Redesigning a nanobody against phosphoribosyl-dephospho-CoA transferase

The target is phosphoribosyl-dephospho-CoA transferase from Bacillales, possibly a single domain of it.

Target sequence: MDIRVHDLLRIPSVGSLIVDTPIPDWVCDSIDHANWVVVRRDIAKHGMVPVGIRGNSRSQRFPAFLPMDAIIEKVEPEDLIEQRLWKSSPRRSQIDAFNFLDKLIEIYSAYSLSWGPTGSIGFELASGVPTAHVGSDLDVVIRTPQRLVQSVAQELIKFHKSFPVRIDVQLETPLGAVSLVEYAKGSGSMLLRTDLGPRLVKDPWIIV

Starting nanobody, numbered sequentially along the chain: EVQLVESGGGLVQAGGSLRLSCVASGIGSDLEAMAWYRQPPGNERDWVATIALLGSNYADSVKGRFTVSRDNAKNTLYLQMNSLEPEDTATYYCWDILRDIWGQGTLVTVSS

Structure prediction before any mutation:
Amino acid sequence: MDIRVHDLLRIPSVGSLIVDTPIPDWVCDSIDHANWVVVRRDIAKHGMVPVGIRGNSRSQRFPAFLPMDAIIEKVEPEDLIEQRLWKSSPRRSQIDAFNFLDKLIEIYSAYSLSWGPTGSIGFELASGVPTAHVGSDLDVVIRTPQRLVQSVAQELIKFHKSFPVRIDVQLETPLGAVSLVEYAKGSGSMLLRTDLGPRLVKDPWIIV
Amino acid sequence: EVQLVESGGGLVQAGGSLRLSCVASGIGSDLEAMAWYRQPPGNERDWVATIALLGSNYADSVKGRFTVSRDNAKNTLYLQMNSLEPEDTATYYCWDILRDIWGQGTLVTVSS
């Protein structure tokens, strides 16, 4: 099974998690409410996937590992786009960001991009549990196994400015993640988020 | 206010060609991100093609037969349709994606 950062994994229970510290009560509550976890960036361990759980506040972020055998279901951000899951959402009229996905599909298809929503929007679309709210940013991952042409990055930023919500894009390269905004600026070093932590690079597709 | 007007539809025999036009008018029209959709009789609108400044893409059912292009000097979007099939019968619409403006549509009928 090919599992990547930002993928959503359905699990049987909080008991499936492998942890270095006692599991906080709020993590148990979160998993009881929505038994989904998000693949996070970390050093791989044999037979296990690094995952994260978020609670209701910014301070409630809990890292864990998940055995591969405990995965009930995997949903990729790209699956959310392919299946257009927001069109059947009972909350479509409440969350403006869902409607902006229709526009992004068309614009991103002109560049043949592989992408999907992440964050609260992606989580809600995968799990069916309301996590998005009015004014939520639209968090997006774009899979870039090969270099994204910089002029395309600049055009995407230009298009995003036409939206009434903030569109926050991470480019996932084979080496890690870089902000689309930072990459589009095109000068100096930029922050690459790797499995070993953040690193300044000049080209996020080339290490060193 | 931007307005989009499609033209060029009509009756054509299978294997034939048509070129559709979508003329944009009004302050702020620039054709930066545009799409063609079609609505077959009794069906929902289906995506046909999208064009942005640096790229374009097509539905699988029309690849190799249809070409989207634009002429910024004329503020006109084109859809060149070749090797038409009866399944291409539909009302064709242009869409200004960023402004969320649709044209009124132009009917294409492909007879066998």

All structures and binding effects described here are computed, not measured.

The first mutant, N57S in the nanobody's CDR2, is predicted to bind worse than the starting design, which serves as the baseline. N57 rests against the target's S109 and hydrogen-bonds to its backbone. With serine, the nanobody can't be placed on the target with confidence. Serine can also make hydrogen bonds, but it may be too short to make this one.

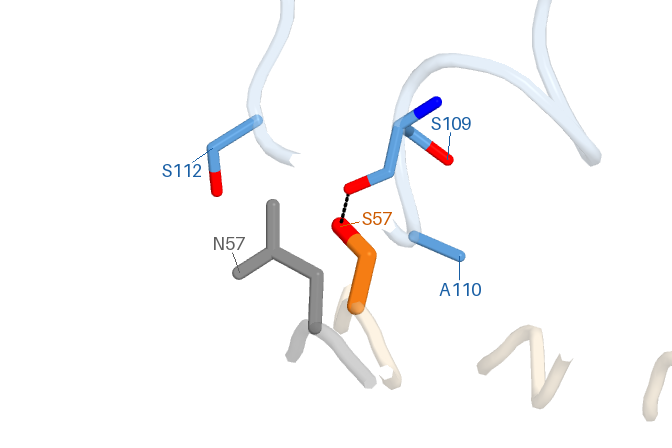
N57S near the target's S109, A110 and S112, with the old side chain in gray, the new one in orange and target residues in blue. Here and below, any dashes link polar atoms that lie close in one sampled model; the discussion ignores those that don't recur across predictions.

With I51G, also in CDR2, the modelled interface deteriorates sharply. I51 has no lasting contact with the target, and the mutant has no reliable bound structure, so the contacts don't explain the result. An isoleucine here commonly points into the nanobody's core, and glycine may leave the loop without support.

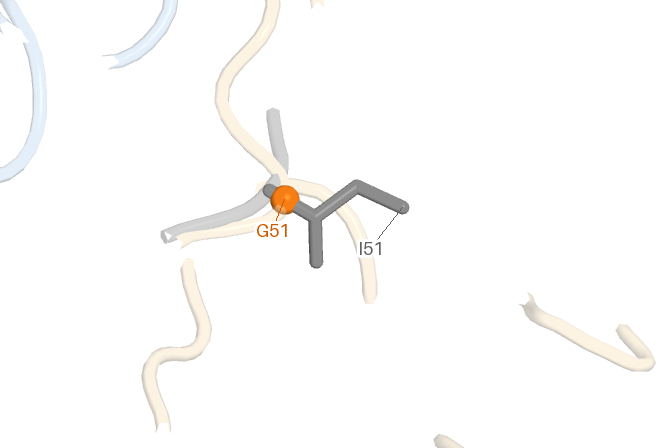
I51G overlaid on the baseline's pose, with no target residue close enough to show.

Combining S56W in CDR2 with D100G in CDR3 makes predicted binding much weaker. In the baseline, S56 forms a backbone-to-backbone hydrogen bond with the target's A110, and D100 lies against the target's K103. How the mutant would sit is uncertain. Tryptophan could disturb the backbone pairing, and glycine removes a negative charge beside a lysine, but either mutation or both could be responsible.

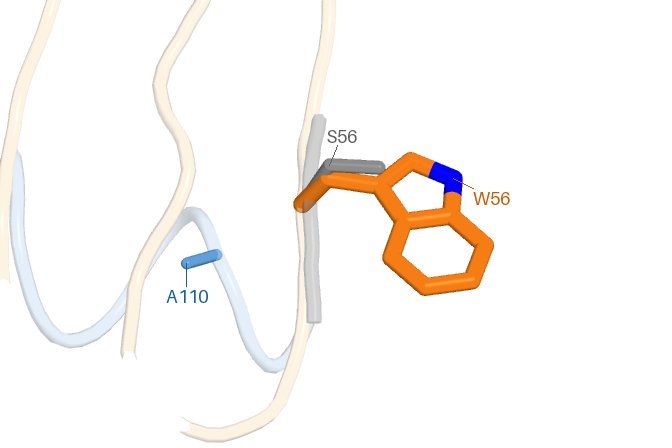
S56W overlaid on the baseline's pose, beside the target's A110.

S29A, in CDR1, leaves predicted binding about the same. Neither serine nor alanine keeps in touch with the target, so the lost hydroxyl has no apparent job at the interface. The baseline keeps its serine.

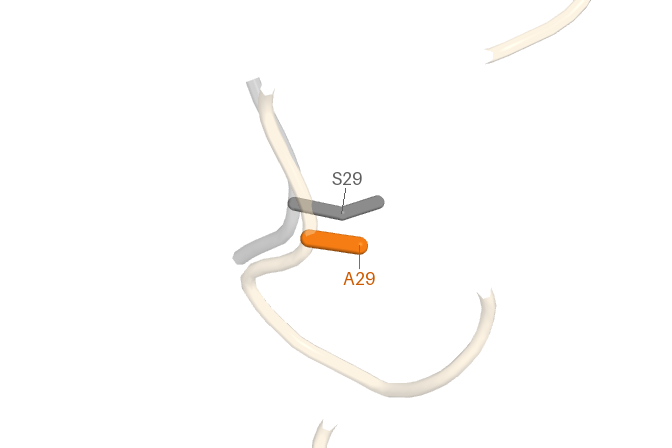
S29A, with no target residue within range of the drawing.

For N57Y, the modelled interaction gets much weaker. The asparagine that bonds to the backbone of the target's S109 gives way to a large aromatic ring, and no dependable binding mode emerges. Since both a smaller and a larger hydroxyl-bearing residue fare worse, the position seems to need the particular reach and geometry of asparagine's amide.

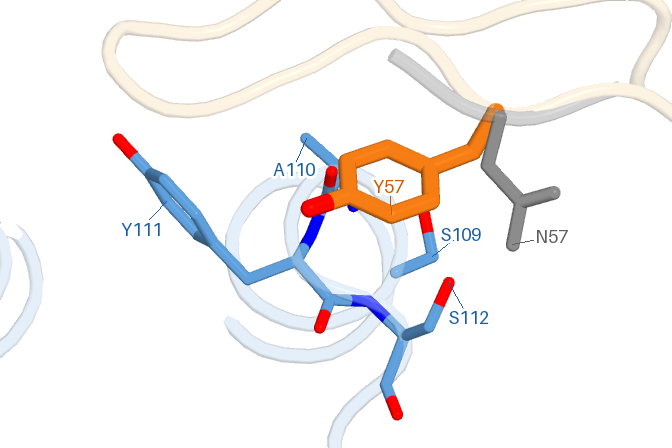
N57Y overlaid on the baseline's pose, next to the target's S109, A110, Y111 and S112.

The modelled interface is essentially unchanged by S56T. Threonine makes the same hydrogen bond to the target's A110 as serine does. That bond joins two backbones, which is probably why an extra methyl group on the side chain matters so little. The mutation is not carried forward.

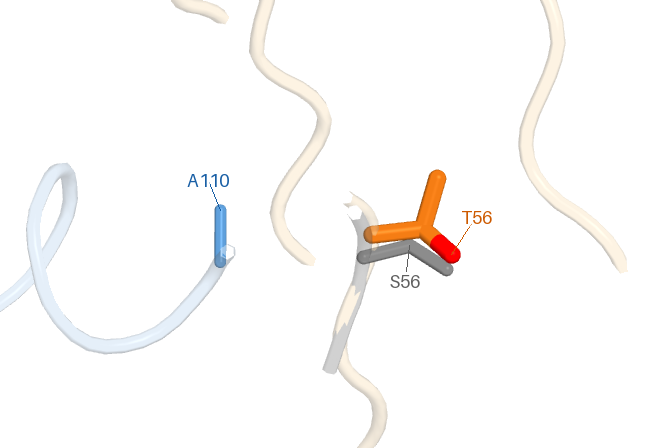
S56T beside the target's A110.

A mutant carrying E32D in CDR1 and L53G in CDR2 is predicted to bind far better. Before the change, E32 forms a salt bridge with the target's K158, and L53 leans on the target's E155. Afterwards, the shorter D32 sits against the target's F159 without that salt bridge, while G53 only grazes the target's Y111, E155 and F159.

The neighbors shift too. The nanobody's A52 and L54 stop packing against the target's Y111 and instead hydrogen-bond to it through their backbones. A52 also gains contact with the target's I107, and L54 leaves the target's S151. Swapping leucine for a small, flexible glycine may let CDR2 settle into a better fit, though the two mutations arrive together and neither can take the credit alone. Both become part of the new baseline.

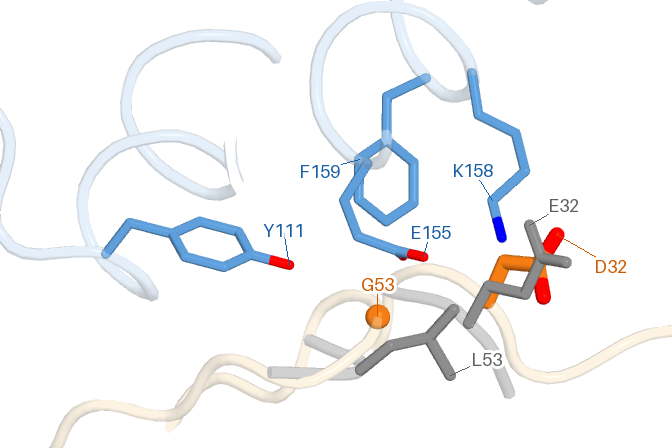
L53G and E32D with the target's Y111, E155, K158 and F159.

Predicted binding is far weaker with A52L. The baseline's A52, in CDR2, fits against the target's I107 and F159 while its backbone bonds to the target's Y111. The leucine version can't be modelled in place with any confidence. A greasy side chain suits these neighbors chemically, so the likely problem is a space too small for it.

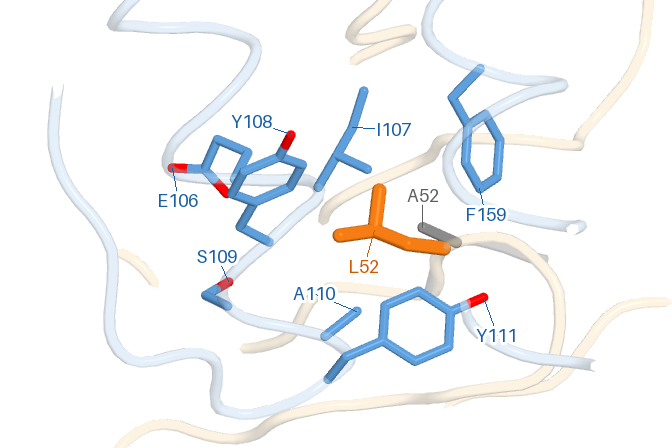
A52L overlaid on the baseline's pose, among the target's residues E106 through Y111 and F159.

Made on the new baseline, S56T produces no appreciable change in the modelled interaction. The backbone pairing with the target's A110 holds with either residue, as it does in the starting design. Serine stays.

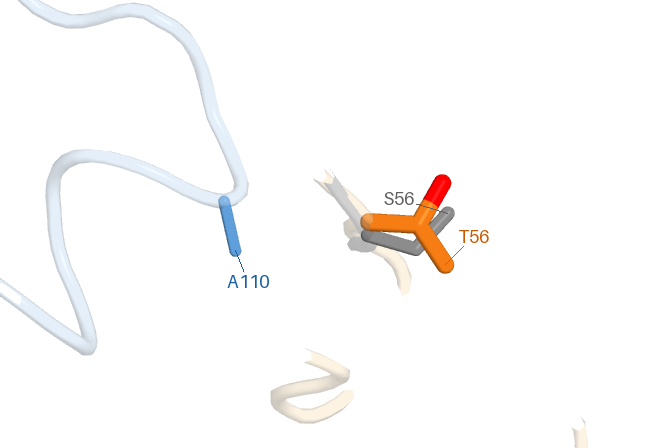
S56T on the E32D and L53G background, next to the target's A110.

The A52V mutant is predicted to bind worse. Valine keeps alanine's contacts with the target's I107, F159 and Y111 and adds one with the target's A110, while the nanobody's T50 gains packing against the target's E106. Over in CDR3, however, I97 and L98 both lose their hold on the target's I107. Together with the leucine result, this suggests that extra bulk at position 52 interferes with the fit of the rest of the nanobody.

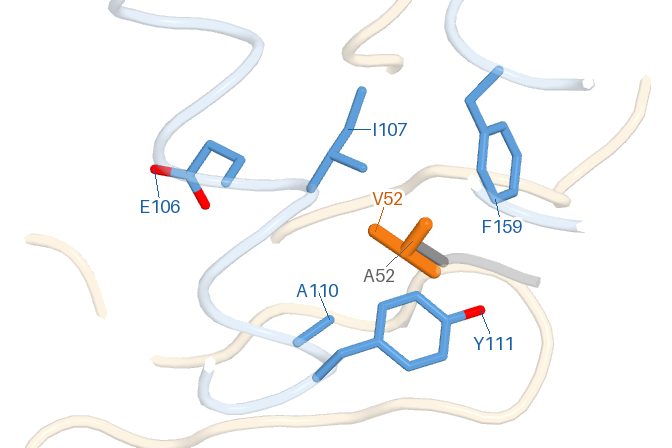
A52V surrounded by the target's E106, I107, A110, Y111 and F159.

When CDR1 takes the mutation A33L, the modelled interface deteriorates badly. A33 only brushes the target's I107 and F159, whereas leucine presses against both. In CDR2, A52 and L54 return to packing against the target's Y111, and G53 gains a backbone hydrogen bond to the target's E155. But A52 loses its own hydrogen bond to Y111, and both A52 and the nanobody's I97 come away from I107. The leucine appears to win its contacts by displacing its neighbors, partly undoing the baseline's arrangement.

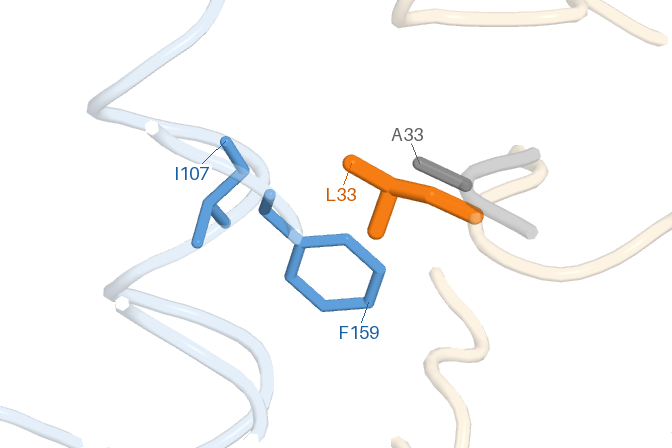
A33L facing the target's I107 and F159.

A35Y, at the end of CDR1, makes the modelled interaction far weaker. A35 lies just within reach of the target's E106, and the tyrosine mutant yields no trustworthy complex. That glutamate already takes hydrogen bonds from the nanobody's Y37, W47 and T50, so a bulky ring may crowd them more than its hydroxyl could help.

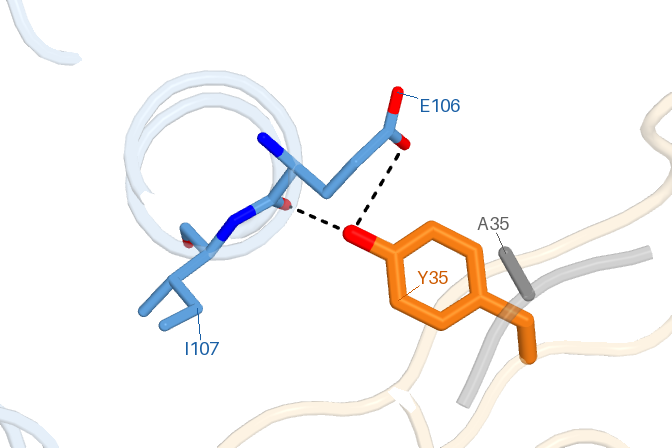
A35Y near the target's E106 and I107.

With L54S in CDR2, the modelled interface improves. In the baseline, L54's one steady interaction is a backbone hydrogen bond to the target's Y111, and its hydrophobic side chain has little to do. S54 gives up that bond and forms hydrogen bonds to the target's E155 through both its backbone and its hydroxyl. A small polar residue is plausibly a better partner than leucine for this carboxylate. The mutation joins E32D and L53G in the baseline.

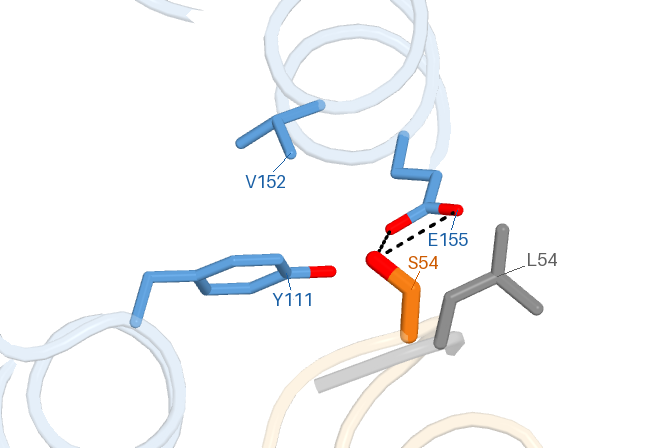
L54S with the target's Y111, V152 and E155.

Pairing T50R in CDR2 with L98Q in CDR3 gives a nanobody that is predicted to bind much worse. T50 hydrogen-bonds to the target's E106. L98 nestles among the target's I107, F159, S162 and F163, with a backbone hydrogen bond to the target's K103. The mutant's position on the target is unresolved. Arginine complements glutamate in charge but may be too long here, and glutamine brings a polar group into a mostly hydrophobic patch. Their separate effects can't be told apart.

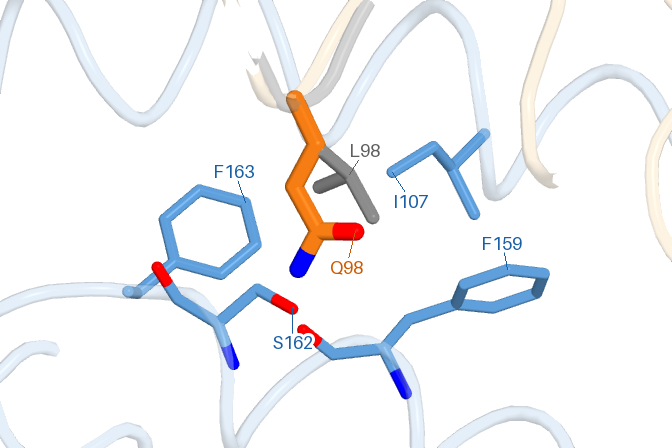
L98Q overlaid on the baseline's pose, among the target's I107, F159, S162 and F163.

Predicted binding is weaker after G55F, in CDR2. Glycine makes only glancing contact with the target's A110 and Y111, while phenylalanine lies against both and also reaches the target's V152. Next door, though, the nanobody's S56 loses its backbone pairing with A110. Glycine allows turns that other residues find difficult, and the added packing may not make up for reshaping the loop.

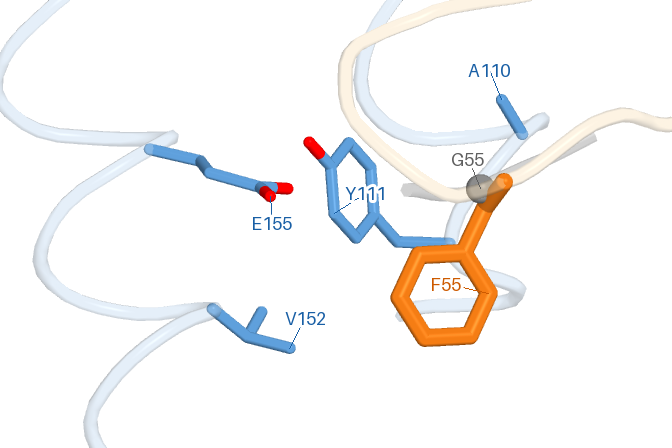
G55F beside the target's A110, Y111, V152 and E155.

G53R makes the modelled interaction much weaker. G53, in CDR2, skims the target's Y111, E155 and F159, and with arginine there is no convincing bound arrangement. A salt bridge to E155 might look possible, but the loop in its present shape may have no room for so long a side chain, and the target's K158 puts a like charge nearby. The baseline keeps its glycine.

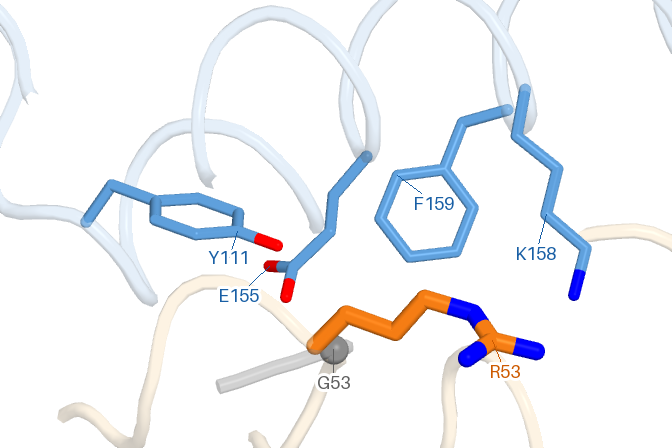
G53R overlaid on the baseline's pose, near the target's Y111, E155, K158 and F159.

The best design overall carries E32D, L53G and L54S. It is predicted to bind far better than the starting nanobody, and its interface is modelled with confidence. In this complex, D32 forms a salt bridge with the target's K158 as well as touching the target's F159.

Final sequence: EVQLVESGGGLVQAGGSLRLSCVASGIGSDLDAMAWYRQPPGNERDWVATIAGSGSNYADSVKGRFTVSRDNAKNTLYLQMNSLEPEDTATYYCWDILRDIWGQGTLVTVSS

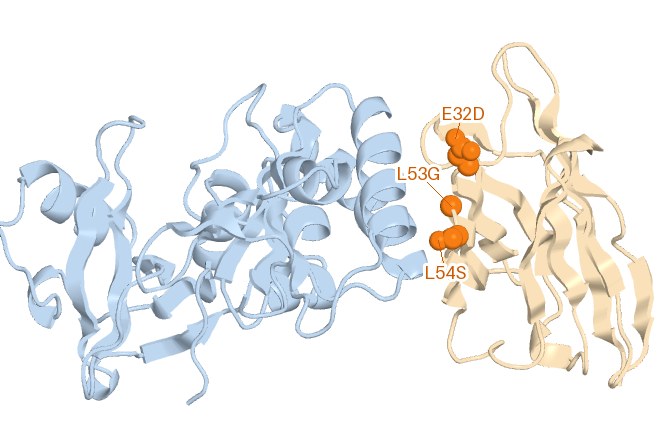
The whole final complex, with the target in pale blue, the nanobody in pale orange and the side chains that differ from the start as orange spheres.

The predictions favor a binder that fits closely over the target's two helical stretches, around K103 to Y111 and V152 to S162. The hydrophobic center, I107 and F159, is covered by the nanobody's small A33 and A52 and its larger, nonpolar I97 and L98. The target's E106 takes hydrogen bonds from the nanobody's Y37, W47 and T50, with W95 alongside, while the target's K103 and K158 meet the nanobody's acidic D100 and D32. Several of these roles are read from the modelled complex alone, without a single mutation to test them.

In CDR2, the predictions favor keeping I51, using glycine at 53 (tested together with D32) and at 55, and placing serine at 54 to bond with the target's E155. Serine or threonine at 56 preserves the backbone pairing with the target's A110, and asparagine at 57 reaches the backbone of the target's S109. The main thing to avoid is added bulk at nanobody positions 33, 35, 52, 53 and 55. Even where a larger side chain touches more of the target, it costs contacts elsewhere, and predicted binding is weaker.